Designing a nanobody against telomeric repeat-binding factor 2-interacting protein 1

The target was telomeric repeat-binding factor 2-interacting protein 1, from Anoplura.

Target sequence: MNSNQNIKSKREEEKEISKGYTLEEDVAIVNYITDKKRYLHASGIQVWKNAEKIKICPGRSYLSMKERYRKTILKNIKSYKIDKNLICKILEFQRATQAGKRIIRLKELQS

Starting nanobody, numbered sequentially along the chain: EVQLVESGGGVVQPGGSLRLSCVASRITFSIHQMAWYRQTPGNQRDWLATIGSFGLTYYADSVKGRFTVSRDNAKNTVYLQMNSLRPEDTALYYCRDVIRNYWGQGTLVTVSS

All structures and changes in binding described here were computed rather than measured.

The first mutant carried Gln33→Asp in the binder's CDR1 loop, and predicted affinity fell sharply. Gln33 had rested against target Ile56 and hydrogen-bonded to its backbone, but with aspartate no reliable pose emerged. The shorter, charged side chain probably could not replace those contacts. The starting design remained the baseline.

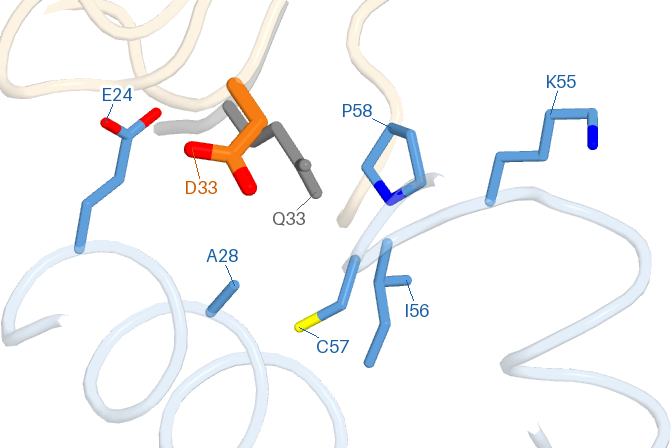
Gln33→Asp near target Lys55, Ile56 and Cys57, with the old side chain gray, the new one orange and target residues blue. Each close-up shows one of several predicted models, with close polar atoms joined by dashes; the text goes by what most predictions agree on, which may be fewer bonds.

Ser53→Thr and Phe54→Leu came together in CDR2, and predicted affinity rose. Ser53 had only grazed the target, whereas threonine, with its extra methyl group, packed against target Val27 and hydrogen-bonded to Asn31 and, through its backbone, Glu24. Leu54 kept phenylalanine's contacts with target Leu23, Glu24 and Val27, though binder Trp47 lost target Lys55. Neither swap was tested alone, and both entered the baseline.

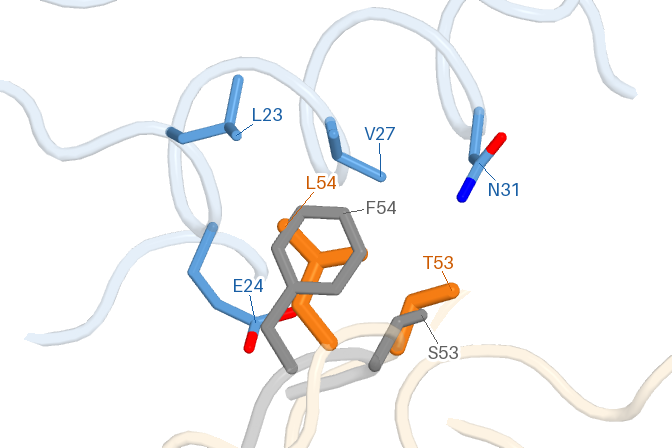
Ser53→Thr and Phe54→Leu beside target Leu23, Glu24, Val27 and Asn31.

With Gln33→Met and Gly52→Arg, computed binding went down steeply. The binder could not be placed with confidence. Methionine lacks the amide that suited the backbone of target Ile56, and arginine may have crowded the spot where Gly52 skimmed target Glu24. Either could have been responsible.

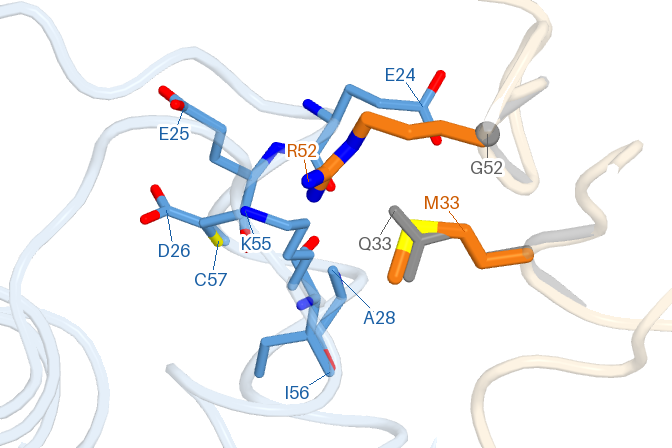
Gln33→Met and Gly52→Arg laid onto the baseline's pose, near target Glu24, Glu25 and Ile56.

The Leu54→Ser mutant was predicted to bind worse. Leucine had covered target Leu23, Glu24 and Val27, while serine made no lasting contact and the binder took a different pose. This stretch of target helix seemed to prefer a larger, greasier partner.

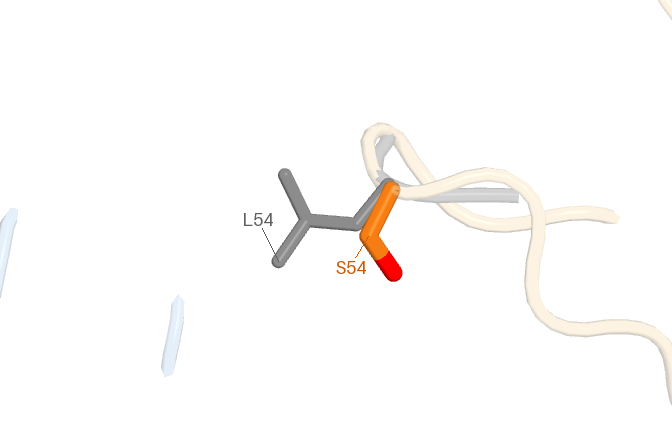
Leu54→Ser, with the baseline binder laid onto the mutant's pose.

Combining Thr53→Gly with Gly55→Phe made predicted binding weaker. Both positions kept their backbone hydrogen bonds to target Glu24, but position 53 lost target Val27 and Asn31, and the phenylalanine ring added no contact. Binder His32 also left target Asn31. New packing by binder Trp47 and Leu56, against target Lys55 and Thr22 respectively, did not compensate.

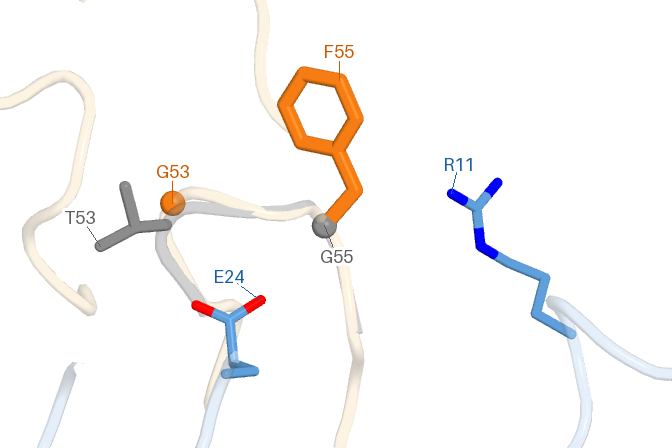
Thr53→Gly and Gly55→Phe near target Arg11 and Glu24, with the baseline binder laid onto the mutant's pose.

Tyr58→Arg in CDR2 was paired with Val98→Gly in CDR3, and predicted affinity decreased greatly. No dependable pose remained. Tyr58 had only brushed target Glu24 and Glu25, and Val98 target Ile54, Lys55 and Ile56, so their contacts did not explain so large a loss.

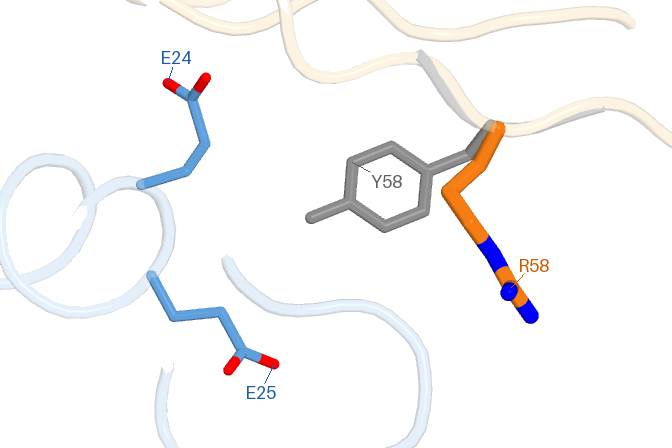
Tyr58→Arg laid onto the baseline's pose, beside target Glu24 and Glu25.

A mutant with Leu54→Phe and Ile99→Asn was predicted to bind far worse. Ile99 had lain against target Asn31, Tyr32 and Asp35, and now the whole pose was uncertain. Since the starting design had accommodated Phe54, suspicion fell on the asparagine, although this pair could not separate the two.

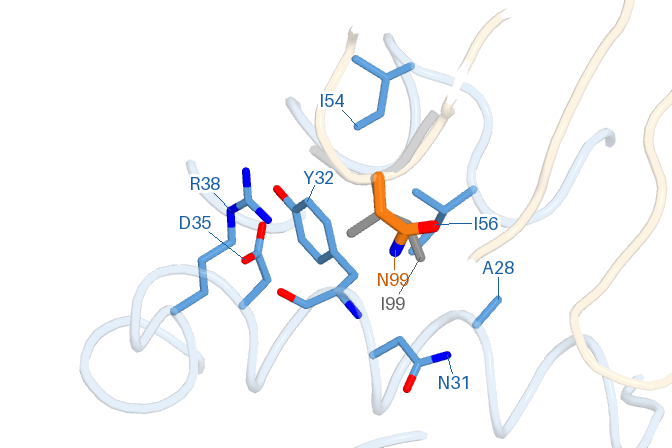
Ile99→Asn among target Ala28, Asn31, Tyr32 and Asp35.

Ile99→Asn was then made alone, and predicted affinity again fell sharply. This swap was enough to leave the binder without a convincing pose. Asparagine is polar, and probably a poor substitute for a hydrocarbon side chain against target Tyr32 and its neighbors.

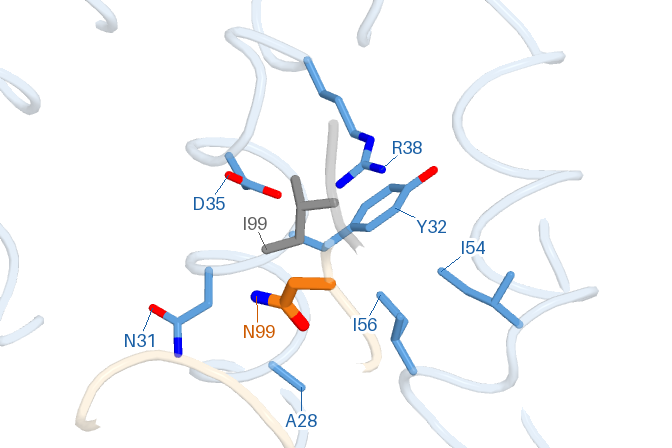
Ile99→Asn with target Asn31, Tyr32, Asp35 and Ile56.

After Val98→Phe and Ile99→Leu, predicted binding was much weaker. Both positions stayed hydrophobic, yet no trustworthy pose was found. Phenylalanine may have been too bulky near target Ile56, or leucine's different branching may have fitted poorly against target Asn31, Tyr32 and Asp35.

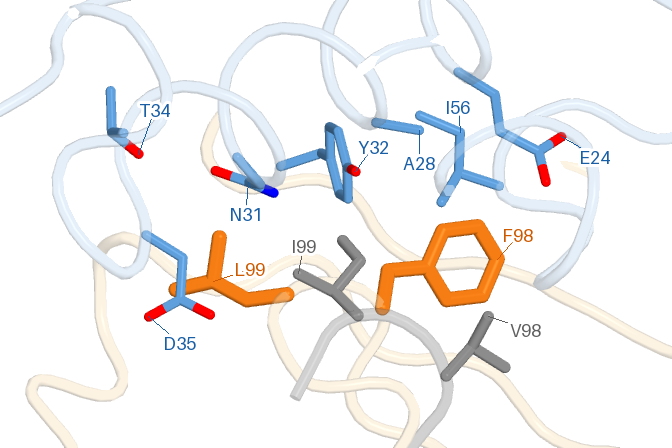
Val98→Phe and Ile99→Leu near target Asn31, Tyr32, Asp35 and Ile56.

Gly55→Thr with Arg100→Tyr sent computed binding down. Thr55 preserved the backbone bond to target Glu24, and Tyr100 packed against target Asp35, which arginine had hardly reached. However, binder Thr53 lost target Val27 and Asn31, and binder His32 also lost Asn31, which may have outweighed the gain.

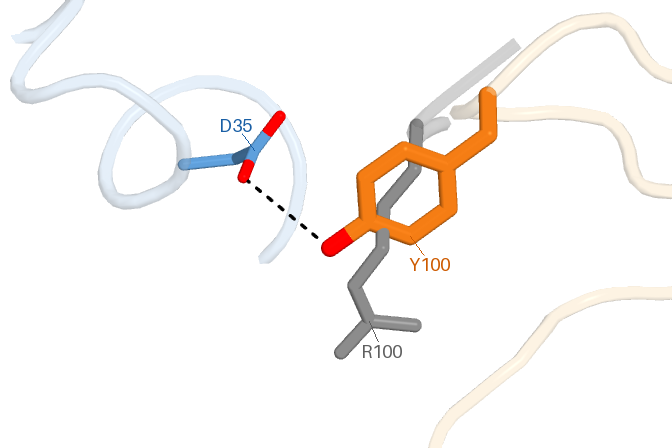
Arg100→Tyr beside target Asp35.

Asn101→Gly was made alone in CDR3, and predicted affinity increased. Neither residue touched the target consistently, so the effect was presumably indirect, perhaps through glycine's greater backbone freedom. The binder's framework Trp47 gained packing against target Lys55 and Pro58, and its Arg100 gained a backbone hydrogen bond to target Lys36. Although Thr53 let go of target Val27 and Asn31, this mutant became the baseline.

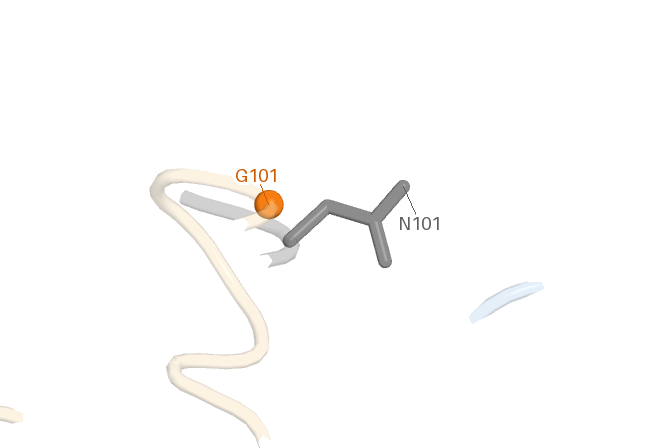
Asn101→Gly in the binder.

Thr53→Ser and Gly101→Asn restored two starting residues, and predicted affinity fell. Position 53 kept its backbone bond to target Glu24 and position 101 still had no stable contact, but binder Trp47 lost target Lys55 and Pro58. That fitted an indirect role for Gly101, without excluding a cost from serine.

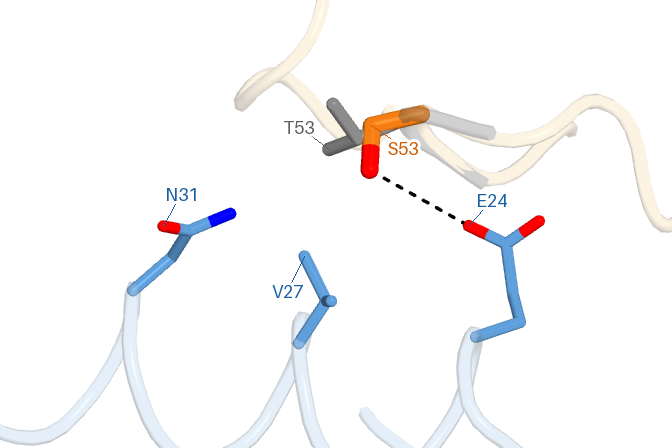
Thr53→Ser near target Glu24, Val27 and Asn31.

The Ile99→Leu and Arg100→Lys mutant was predicted to bind worse. Leucine still met target Asn31, Tyr32 and Asp35, and lysine formed a salt bridge with that aspartate. Gone, however, were the backbone hydrogen bonds from binder position 99 to target Arg38 and from 100 to target Lys36. They may have mattered more than the new charge pair.

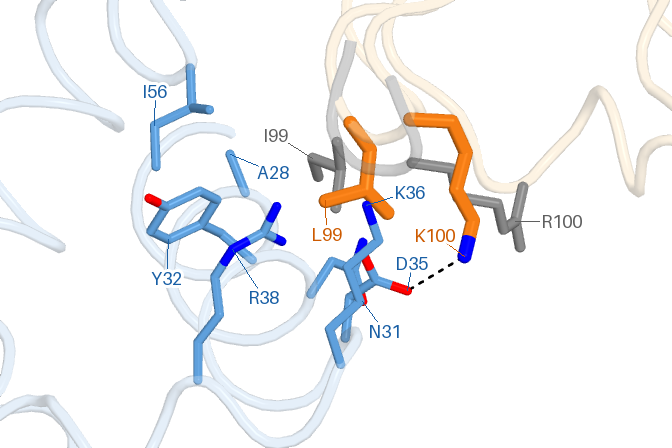
Ile99→Leu and Arg100→Lys beside target Tyr32, Asp35, Lys36 and Arg38.

When Arg96→Trp accompanied Ile99→Leu, computed binding went down a long way. Tryptophan, like arginine, only skimmed target Ile54, while position 99 lost target Asn31 and its bond to Arg38. Binder Arg100 traded its bond to target Lys36 for a salt bridge with Asp35, and binder Gln33 stopped packing against target Ile56. Once more, a salt bridge did not offset the losses.

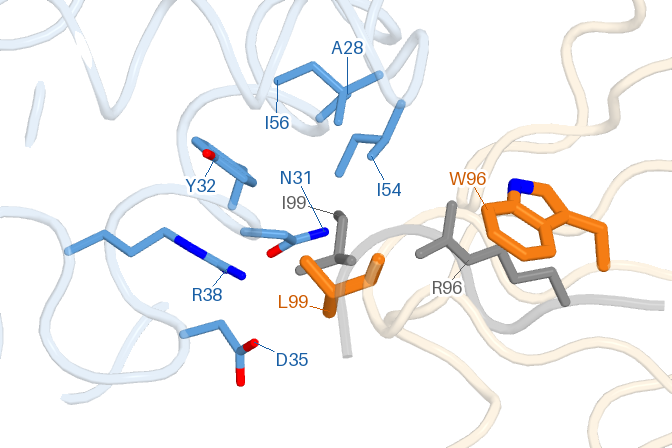
Arg96→Trp and Ile99→Leu with target Asn31, Tyr32, Asp35 and Ile54.

With Ile99→Val and Arg100→Gly, predicted affinity decreased greatly. The smaller valine kept target Tyr32 and Asp35 but lost Asn31, and the backbone bonds to target Arg38 and Lys36 disappeared. Binder Ile31 gained a backbone bond to target Asn31, apparently too little to make up for a looser CDR3.

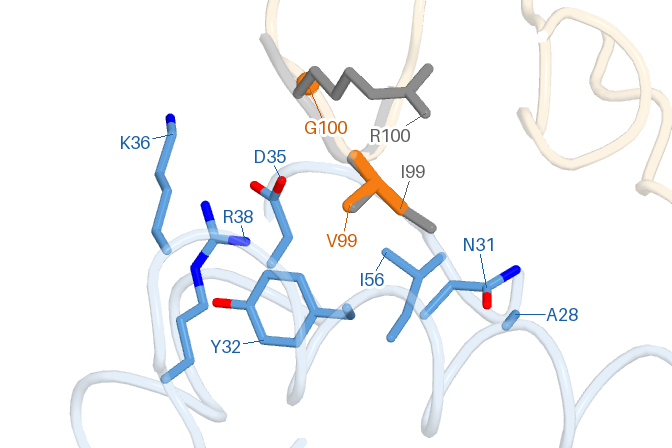
Ile99→Val and Arg100→Gly near target Asn31, Tyr32, Asp35, Lys36 and Arg38.

Leu54→Arg made predicted binding weaker. Arginine retained the packing against target Leu23 and Glu24 and the backbone bond to the latter, and binder Ile99 even gained target Ala28. The contacts did not explain the decline, though placing a charge beside target Leu23 may have been costly.

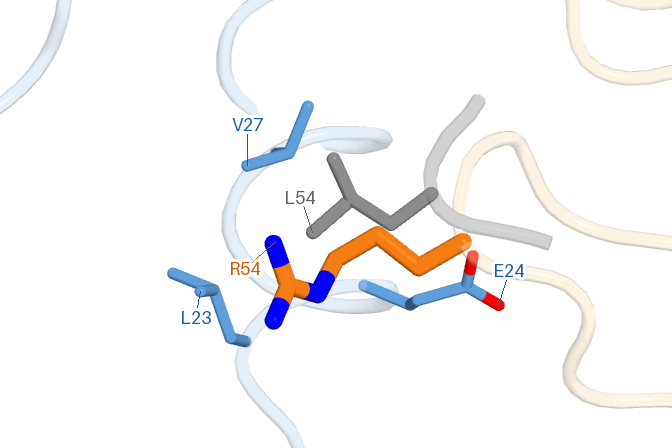
Leu54→Arg beside target Leu23, Glu24 and Val27.

Leu54→Tyr came with Tyr58→Val, and predicted affinity fell steeply. In the baseline, Leu54 had lain against target Leu23 and Glu24, and Tyr58 against target Pro58, but the mutant had no well-defined pose. Aromatic rings pack well against proline, so losing one may have hurt, as might the added bulk at binder position 54.

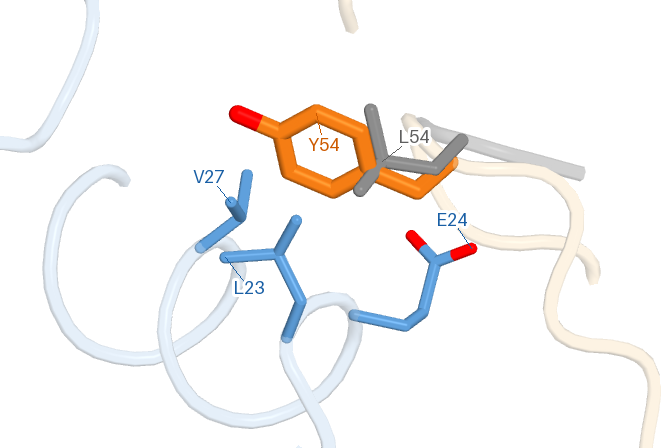
Leu54→Tyr laid onto the baseline's pose, near target Leu23, Glu24 and Val27.

With His32→Lys and Leu56→Ala, predicted binding was stronger. Lysine, like histidine, only grazed target Asn31, and alanine kept leucine's packing and backbone bond with target Glu24, so those contacts needed no large side chain. Binder Ile99 gained target Ile56, possibly reflecting a closer fit. Neither swap could be credited separately, and both joined the baseline.

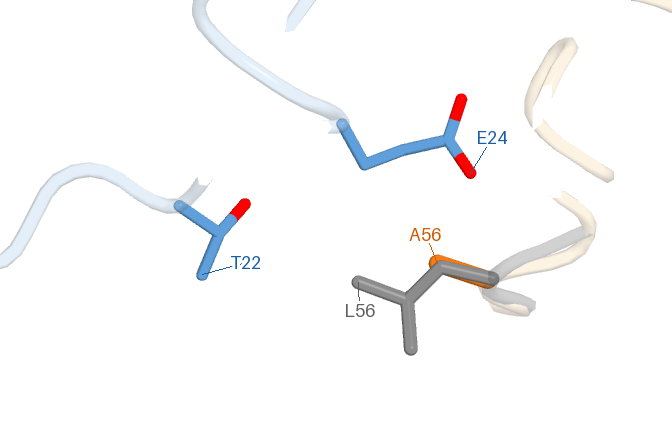
Leu56→Ala beside target Thr22 and Glu24.

That mutant was the best design overall, carrying His32→Lys, Ser53→Thr, Phe54→Leu, Leu56→Ala and Asn101→Gly. It was predicted to bind far better than the starting nanobody, and its interface was modelled with confidence.

Final sequence: EVQLVESGGGVVQPGGSLRLSCVASRITFSIKQMAWYRQTPGNQRDWLATIGTLGATYYADSVKGRFTVSRDNAKNTVYLQMNSLRPEDTALYYCRDVIRGYWGQGTLVTVSS

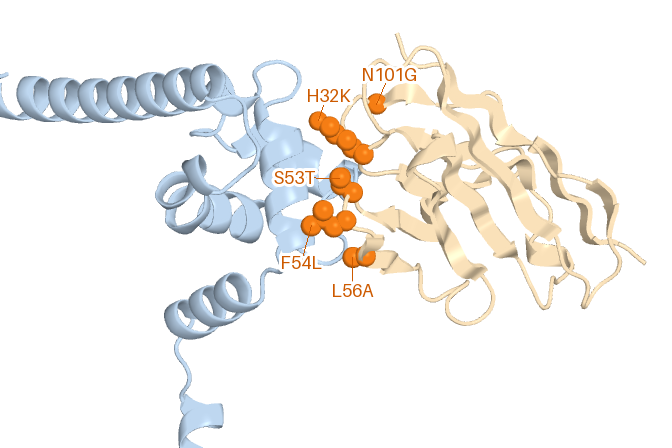
The final complex, with the target pale blue, the binder pale orange and side chains that differ from the start as orange spheres.

The predictions favored a binder that held three parts of this target. At target Glu24, the backbone of binder positions 53 to 56 supplied hydrogen bonds, best as threonine, leucine, glycine and alanine. Position 54 suited a medium-sized hydrophobic side chain beside target Leu23. Around target Tyr32, the binder did best with a branched, hydrophobic Ile99, and with backbone bonds from Ile99 and Arg100 to target Arg38 and Lys36. Along target Ile54 to Pro58, the preferred binder residues were an amide-bearing Gln33, a compact Val98 and the aromatic Trp47 and Tyr58. Binder Gly101 helped without a contact of its own.

The predictions argued against aspartate at binder position 33, asparagine at 99, and serine or arginine at 54, each of which lowered predicted affinity alone. Paired swaps also cautioned, less directly, against bulk at 52, 55, 96 or 98, against even leucine or valine at 99, and against giving up CDR3's backbone bonds for a salt bridge to target Asp35.